# Substitutions in a nanobody modelled against a bacterial CarD family transcriptional regulator

Target, a CarD family transcriptional regulator: MYMFGIGDLAVYPGYGVGKIVDIETKEICGSMTEFLAIELIENGSKLFVPKAAAKSKGLRPIIGEDEVENILTVLQTERTAKEKKLDTQTWNRRHREYMEKIKTGSVIEIAQVMRDLYILQGEKELSSGEKNMLDQAKGLLVREVSIATNTDESEVEEEIRSVFISPSAEMPEAQI

Starting nanobody (the binder), numbered sequentially: EVQLVESGGGLVQAGGSLRLSCVASGITFSSKKMAWYRQPPGNERDWVATIMKLTTKYADSVKGRFTVSRDNAKNTLYLQMNSLEPEDTATYYCWDADAKIWGQGTLVTVSS

Modelled complex:
């Protein structure tokens, strides 16, 4: 089981990467309970998670380089027939499925949401709901990969986008 | 000025392997995106592989046989070519996408 201390980075499912800034003891119904004070990197918001509940709530450490490789492999892997079928569903159904994946905190499942929406973006203009979903998934995944690889978020995002763009569309011009 | 110099080309039998190198001279090797292209005799230049900081990509025709890599300390880009086929015969060029420069090319000939 992961043990979190002050100064550690952690990922809270659905909220993204935060830093453990304090461990606070609070009296709840007559009992002293320890809480992890987590400051989200995205916006500086603080979350308080009971230390005893951290595991059941899915709090985890930052992914390693091997999992980054797995993410990039998923993005480059052709979707199964089942995965492609979701594209034909209503937005309400797709939104529910995507949100469930994001809430797991699994970088692989978040990558699948991104893959779906990037592929669709190449076929049509995304609706505002679809754009918002892509931005949400992107924000979660890009930030964690950026930290895990010590790579600027803009570079991570560009590399991910490049997976879905044909290199022939950007063929270098001959030197003149 | 800045130059990219490829080496490692030559004549090899089908099924063989070659390792191409591309050395940058006169520049700081700071480019984030580099690639290999090839031009078969009498044909257009085709994309082979791209390397970025995190990601590598390959043309379908070379997946599983070719591996692109880089050594930033040596300012060198590599292309490991295994299980070579006569269709791989071409002049191979490296490309620095940030500096927008080509190398001079190295000829690879794969005989049957």
């Amino acid at each position: 089981m992961y043990m979190f201390g002050i100064g550690d980075l952690a990922v809270y499912p659905g909220y993204g990467v935060g830093k453990i800034v304090d461990i606070e003891t609070k009296e709840i119904c007559g009992s002293m309970t320890e809480f992890l004070a987590i400051e989200l990197i995205e916006n500086g918001s603080k979350l308080f998670v009971p230390k005893a509940a951290a595991k059941s709530k899915g709090l985890r450490p930052i992914i390693g380089e091997d999992e980054v490789e797995n993410i990039l492999t998923v993005l480059q892997t052709e979707r199964t027939a089942k995965e492609k079928k979701l594209d034909t569903q209503t937005w309400n159904r797709r939104h529910r499925e995507y949100m469930e994946k994001i809430k797991t905190g699994s970088v692989i499942e978040i990558a699948q949401v991104m893959r779906d929406l990037y592929i669709l973006q190449g076929e049509k203009e995304l609706s505002s709901g679809e754009k918002n979903m892509l931005d949400q998934a992107k924000g979660l995944l890009v930030r964690e990969v950026s930290i895990a690889t010590n790579t600027d978020e803009s570079e991570v995002e560009e590399e991910i986008r490049s997976v879905f763009i044909s290199p022939s569309a950007e063929m270098p011009e001959a030197q003149i | 000025e800045v130059q990219l110099v490829e080496s490692g080309g030559g004549l090899v039998q089908a099924g063989g392997s070659l390792r191409l190198s591309c050395v940058a001279s006169g520049i700081t090797f700071s480019s984030k995106k580099m690639a290999w292209y090839r031009q078969p005799p009498g044909n257009e230049r085709d994309w082979v592989a791209t390397i970025m900081k995190l990601t590598t990509k390959y043309a379908d025709s070379v997946k599983g046989r070719f591996t692109v890599s880089r050594d930033n300390a040596k300012n060198t880009l590599y292309l490991q070519m295994n299980s070579l086929e006569p269709e791989d015969t071409a002049t191979y060029y490296c490309w620095d996408a940030d500096a927008k420069i080509w190398g001079q090319g190295t000829l690879v000939t794969v005989s049957s």

Nothing was measured: all structures and effects on binding were computed.

## M52K, L54F and T55H

There was reason to expect that M52K, L54F and T55H, all in the binder's CDR2, made binding much weaker. Originally, M52 lay against target E159 and S162, L54 lay against T149 and E159, and T55 hydrogen-bonded to E159. The mutant could not be placed reliably, leaving the cause unresolved, and the starting design remained the running best.

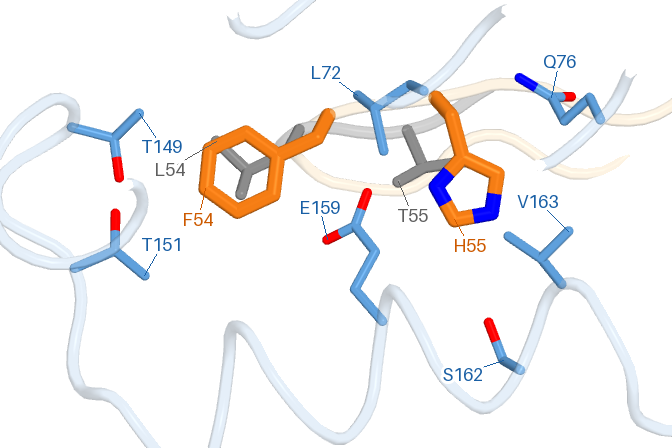
L54F and T55H near target T149, E159 and S162, with old side chains gray, new ones orange and target residues blue. Only one of the repeated predictions is pictured each time, with dashes for its possible hydrogen bonds; only those that persist from model to model count as bonds in the text.

## K32Y and L54I

With K32Y in CDR1 and L54I, predicted affinity stayed put. Y32 packed on target E159, giving up the lysine's salt bridge to E155, while I54 kept the leucine's contacts and reached V156. Binder K53 took over the bridge to E155, perhaps compensating, although it lost its hydrogen bond to target T151. Neither substitution was kept.

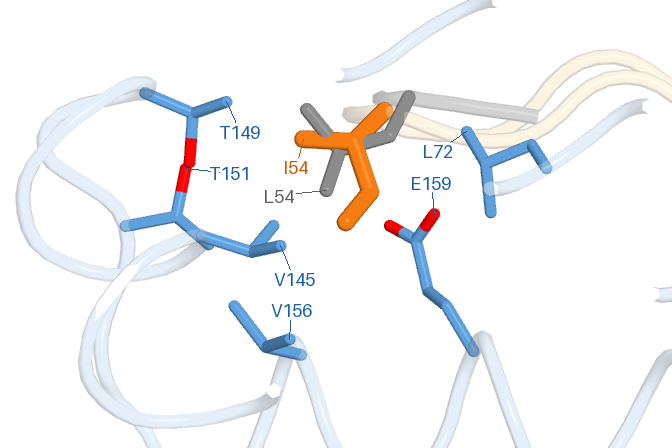
L54I beside target T149, V156 and E159.

## L54Y and T56L

Of the running best and the CDR2 mutant L54Y/T56L, the better predicted binder was by far the running best. Binder T56 had only grazed target Q76, whereas L54 was seated against T149 and E159. Both replacements added bulk, but without a dependable model of the complex, crowding could not be established.

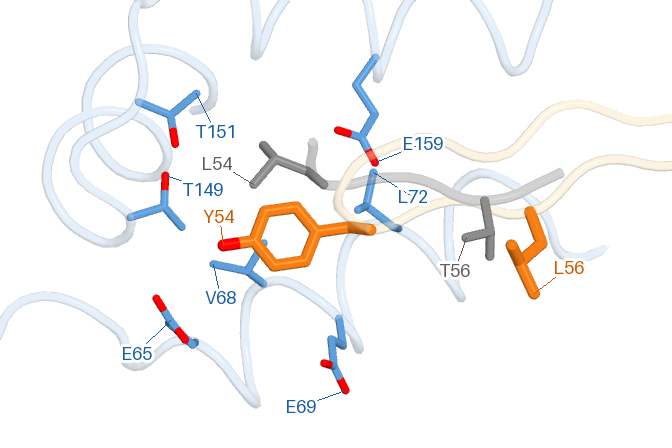
L54Y and T56L near target V68, L72, T149 and E159.

## L54I, T56A and K57L

Modelled engagement of the target by the L54I/T56A/K57L mutant persisted essentially unchanged. I54 again reached target V156, and the backbone of A56 hydrogen-bonded to Q76. At CDR2 position 57, the lysine's hydrogen bond to the target S162 backbone gave way to leucine packing on Q76 and V163. Losses elsewhere, including the bond from binder K53 to target T151, may have offset these gains. The mutant was set aside.

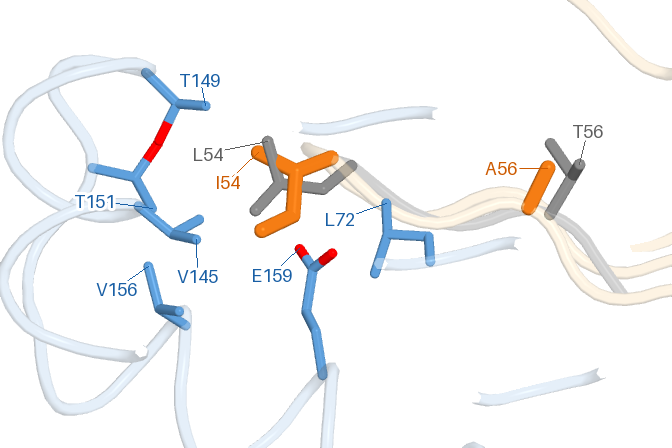
L54I and T56A, with target T149, V156 and E159.

## L54Y, T55I and K57L

With L54Y, T55I and K57L in place, predicted binding fell. Y54 and I55 both reached target L72, and L57 rested on S162. However, the hydrogen bonds from position 55 to target E159 and from position 57 to the S162 backbone disappeared. Added hydrophobic contact apparently did not repay the lost polar contacts, and the starting design stood.

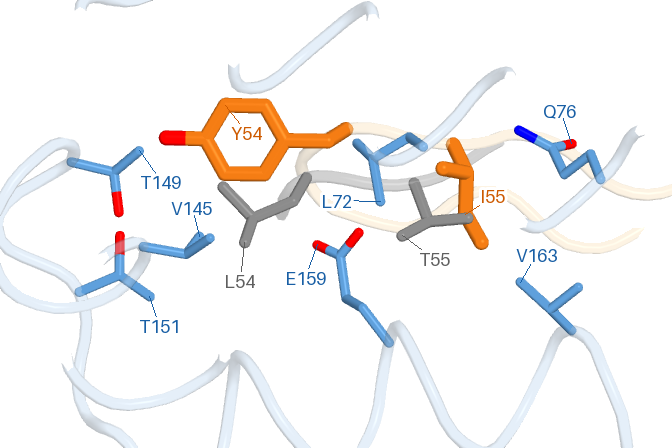
L54Y and T55I near target L72, T149 and E159.

## K53G, L54F and T55W

Following K53G, L54F and T55W in CDR2, predicted binding was greatly reduced. Binder K53 had hydrogen-bonded to T151 and the N150 backbone in a target loop. Glycine removed that side chain and probably loosened the binder's backbone beside two newly introduced rings. No trustworthy pose emerged to separate these effects, and the mutant was dropped.

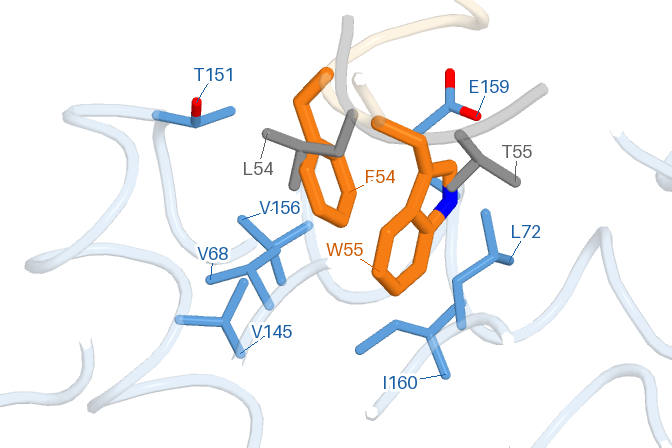
L54F and T55W near target V68, L72 and E159.

## M52F and T55Q

M52F with T55Q was expected to make binding much weaker. The flexible M52 had fitted against helical target residues E159 and S162, where a rigid ring may be harder to accommodate. Glutamine could in principle still hydrogen-bond to E159, as T55 had, but the mutant's placement was too uncertain to tell. Neither substitution was retained.

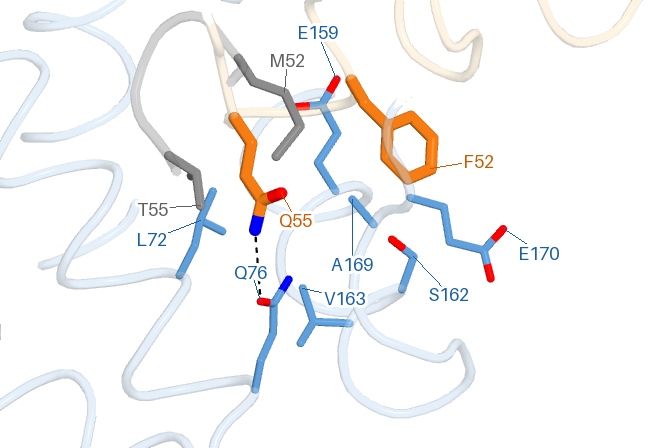
T55Q and M52F near target Q76, E159 and S162.

## L54N and K57R

For L54N with K57R, predicted affinity decreased sharply, leaving the running best in place. Arginine preserved the charge of binder K57, whereas asparagine put a polar amide where L54 had packed on target T149 and E159. Lost hydrophobic packing was a plausible cause, although no reliable complex was available to support it.

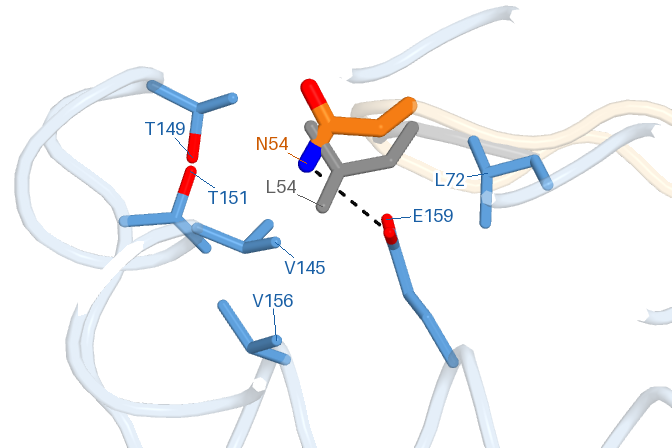
L54N among target L72, V145, T149 and E159.

## L54F and T55Q

Between the running best and the L54F/T55Q mutant, the better predicted binder was the mutant. F54 kept the leucine's contacts and extended to target V68. Q55, longer than threonine, packed on target L72 and hydrogen-bonded to Q76, E159 and S162, linking helices distant in sequence. Binder K33 switched its salt bridge from target E170 to E158.

Both substitutions had appeared in much poorer mutants, so their value evidently depended on their companions. The pair was carried forward as the new running best.

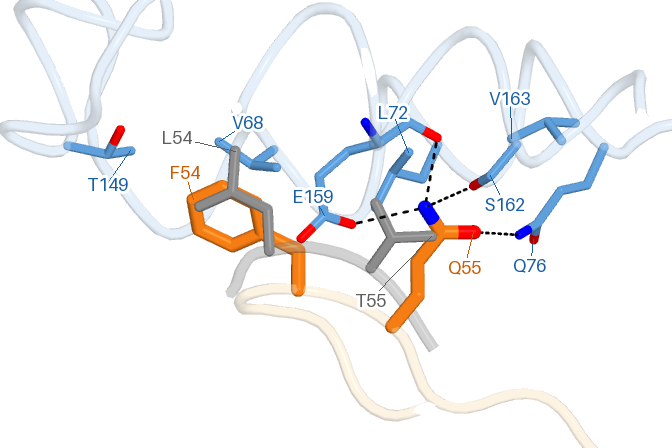
L54F and T55Q with target V68, L72, Q76, E159 and S162.

## F29S and A97S

Computed engagement by the mutant carrying F29S in CDR1 and A97S in CDR3 was about the same as for the running best. Neither position touched the target consistently before or after, which fitted the outcome. The pair was not adopted.

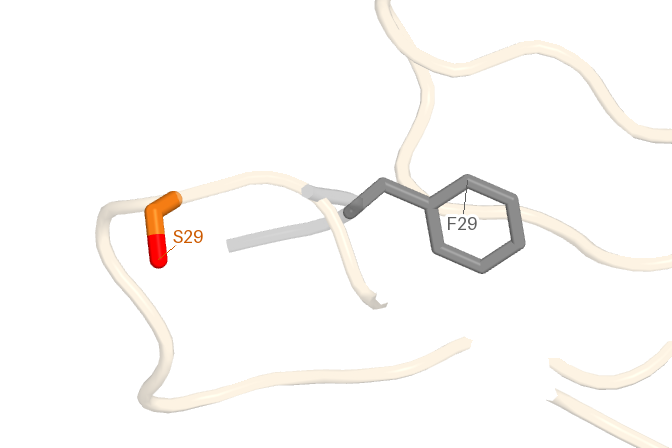
F29S, with the old binder laid onto the new pose and no target residue close enough to draw.

## M52K and K57L

With M52K and K57L in place, predicted binding fell steeply, and no credible pose was found. Binder M52 and K57 had both packed on target S162, and K57 had also hydrogen-bonded to it. K57L had been tolerated in one earlier combination, whereas every mutant replacing M52 fared very poorly. This suggested a need for methionine's uncharged, pliable side chain. The mutant was discarded.

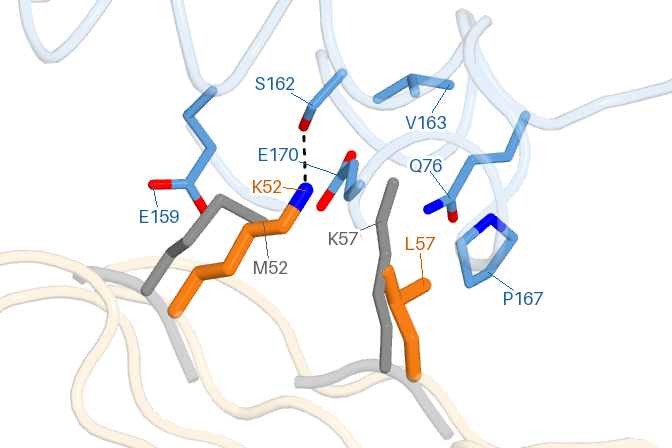
M52K and K57L near target E159, S162 and V163.

## S31T, K57Q and A97S

Following S31T in CDR1, K57Q and A97S, predicted binding was essentially unaltered. Q57 kept the hydrogen bond to the target S162 backbone but lost the lysine's other contacts with that residue, which therefore seemed dispensable. T31 only brushed target E155, and S97 made no lasting contact. The running best was unchanged.

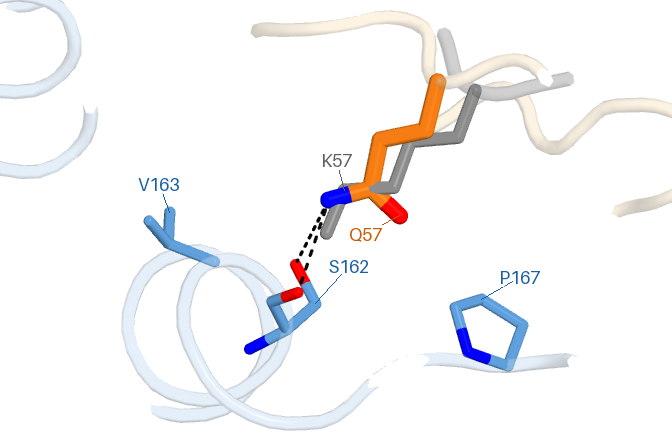
K57Q beside target S162, V163 and P167.

## T50G, Q55H and I101H

There was reason to expect much weaker binding from T50G and Q55H in CDR2 with I101H in CDR3. H55 packed broadly on target L72, Q76, E159 and V163 and still hydrogen-bonded to E159, but lacked the glutamine's bonds to Q76 and S162. Positions 50 and 101 lost marginal contacts with target P167 and Q175, respectively. The missing bonds, or flexibility introduced by glycine, may have contributed. None was kept.

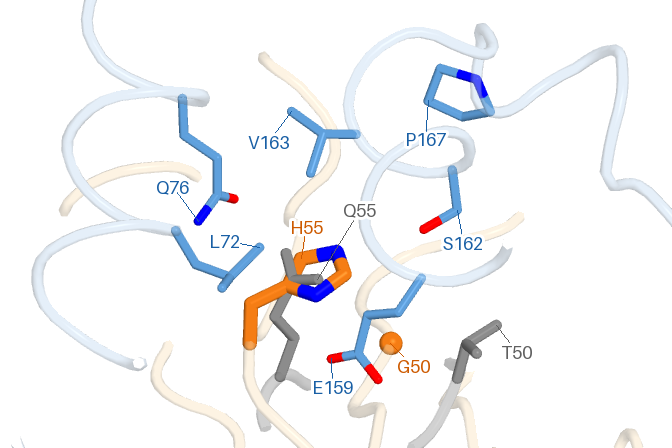
Q55H and T50G near target Q76, E159, S162 and P167.

## K32H and K33Y

With K32H and K33Y in CDR1, predicted affinity decreased greatly. In the running best, K32 and K33 formed salt bridges with target D152 and E158, respectively. Removing both positive charges probably cost attraction to this acidic surface, though the mutant could not be positioned with confidence. Since an earlier K32Y mutant had held level, K33 may have mattered more. Both lysines stayed.

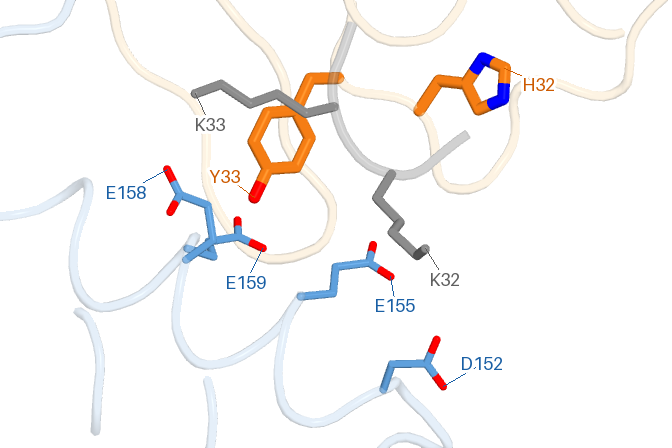
K33Y and K32H near target D152, E155 and E158.

## K57Q, W95L and A97S

Of the running best and the K57Q/W95L/A97S mutant, the mutant was predicted to bind better. In CDR3, L95 packed on target loop residue P172, as the larger tryptophan had. Q57 kept its bond to the target S162 backbone, and S97 remained out of contact. New hydrogen bonds joined binder K33 to target S162 and framework Y37 to the target P167 backbone, while F54 reached target T151.

K57Q and A97S had made no difference alongside S31T, hinting that the smaller residue at 95 let the interface settle, though it was never tested alone. All three were carried forward.

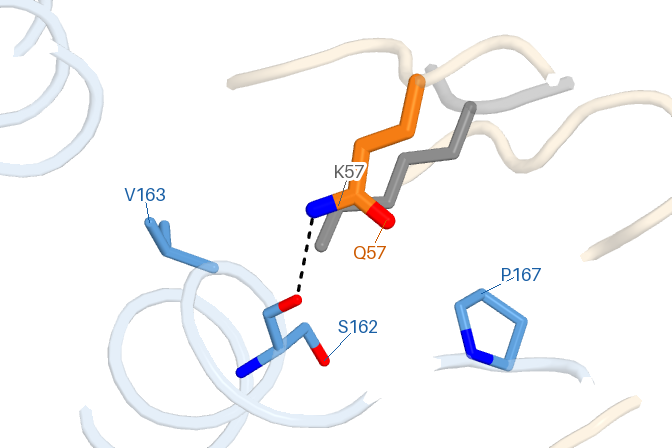
K57Q next to target S162, V163 and P167.

## F29S and I101T

Modelled engagement by the F29S/I101T mutant intensified. S29, like the phenylalanine, had no persistent target contact. T101 just reached target Q175, which the isoleucine no longer did, and binder K32 regained packing on target E155. These small shifts did not readily explain the gain, and F29S had shown no benefit alongside A97S earlier. The mutant became the running best.

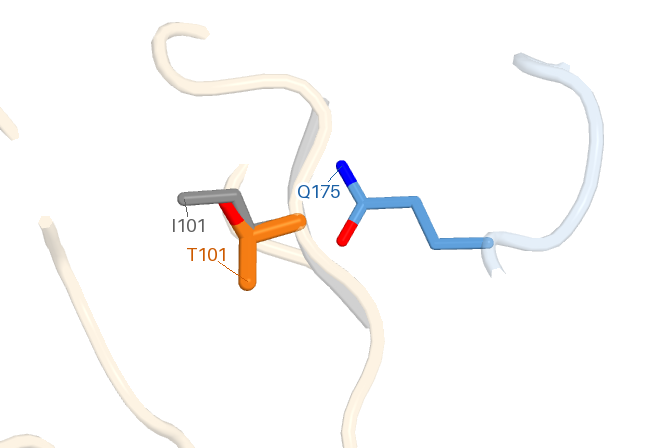
I101T near target Q175.

## T50Q, K53Q and T101D

With T50Q, K53Q and T101D in place, predicted binding fell markedly. Q50 packed on target P167, Q53 preserved the lysine's hydrogen bonds to T151 and E159, and D101 lost the faint contact with Q175. Binder K33 also lost its bond to target S162. The contacts hardly accounted for so large a drop; removing a positive charge and adding a negative one may have been unfavorable near an acidic surface. The mutant was not retained.

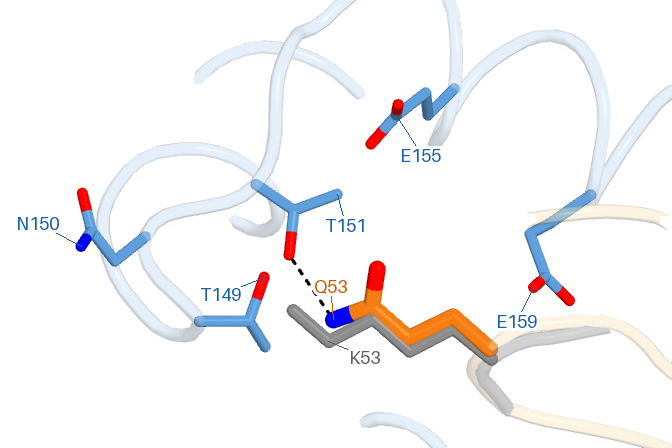
K53Q near target N150, T151, E155 and E159.

## K32P, F54L and T101I

Following K32P and the reversions F54L and T101I, predicted binding was reduced. P32 still packed on target E155 but carried no charge. L54 lost the ring's contacts with target V68 and T151, and I101 did not reach Q175. Binder K33 and Q57 also lost their hydrogen bonds to target S162. The result was consistent with a preference for phenylalanine at 54, without isolating it, and the running best stood.

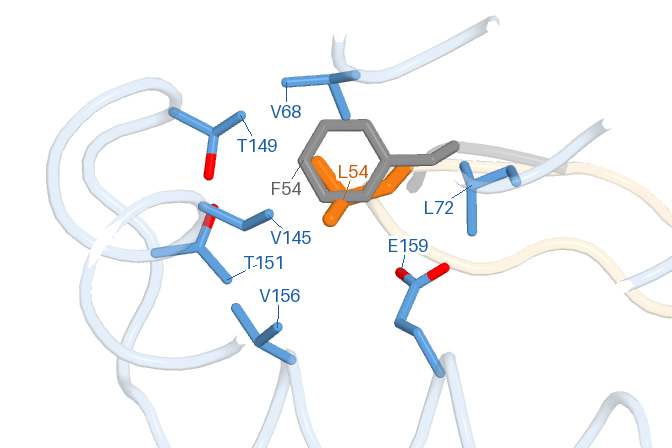
F54L among target V68, T149, T151 and E159.

## The final design

The best design overall carried F29S, L54F, T55Q, K57Q, W95L, A97S and I101T. Its interface was modelled with confidence, and it was predicted to bind far better than the starting design.

Final sequence: EVQLVESGGGLVQAGGSLRLSCVASGITSSSKKMAWYRQPPGNERDWVATIMKFQTQYADSVKGRFTVSRDNAKNTLYLQMNSLEPEDTATYYCLDSDAKTWGQGTLVTVSS

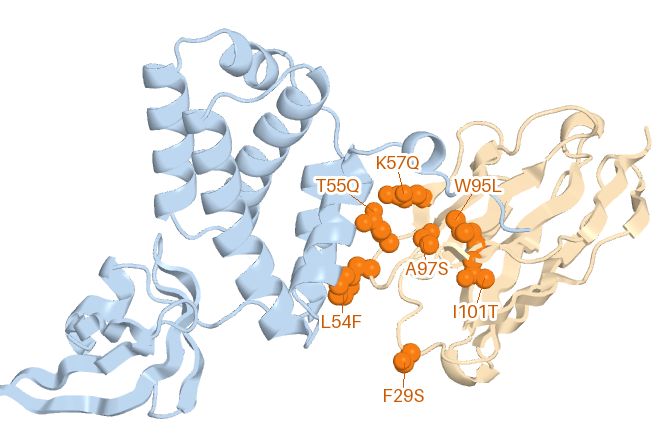
The whole final complex, with the target pale blue, the binder pale orange and side chains differing from the start as orange spheres.

## What the predictions favored against this target

The predictions favored a CDR2 anchored on target E159, which was hydrogen-bonded by the backbones of binder residues 53 and 54 and by Q55. The preferred side chains were a flexible methionine at 52, lysine at 53, and phenylalanine at 54 reaching target V68 and T149. That ring was paired with glutamine at 55, whose amide linked target Q76 and E159. At 57, lysine or glutamine could bond to the target S162 backbone.

In CDR1, lysines suited the acidic surface, particularly K33 opposite target E158. Binder framework residues Y37, R45, W47 and W102, with L95 and K100 in CDR3, covered the target stretch from P167 to A174, largely by packing. Leucine sufficed at 95, and threonine at 101 accompanied a gain that the contacts left unexplained.

Combinations that replaced M52 or K53, removed both CDR1 lysines, put tyrosine or asparagine at 54, or put histidine, isoleucine or tryptophan at 55 were disfavored. Because substitutions were always made together, these preferences applied most securely to the combinations modelled.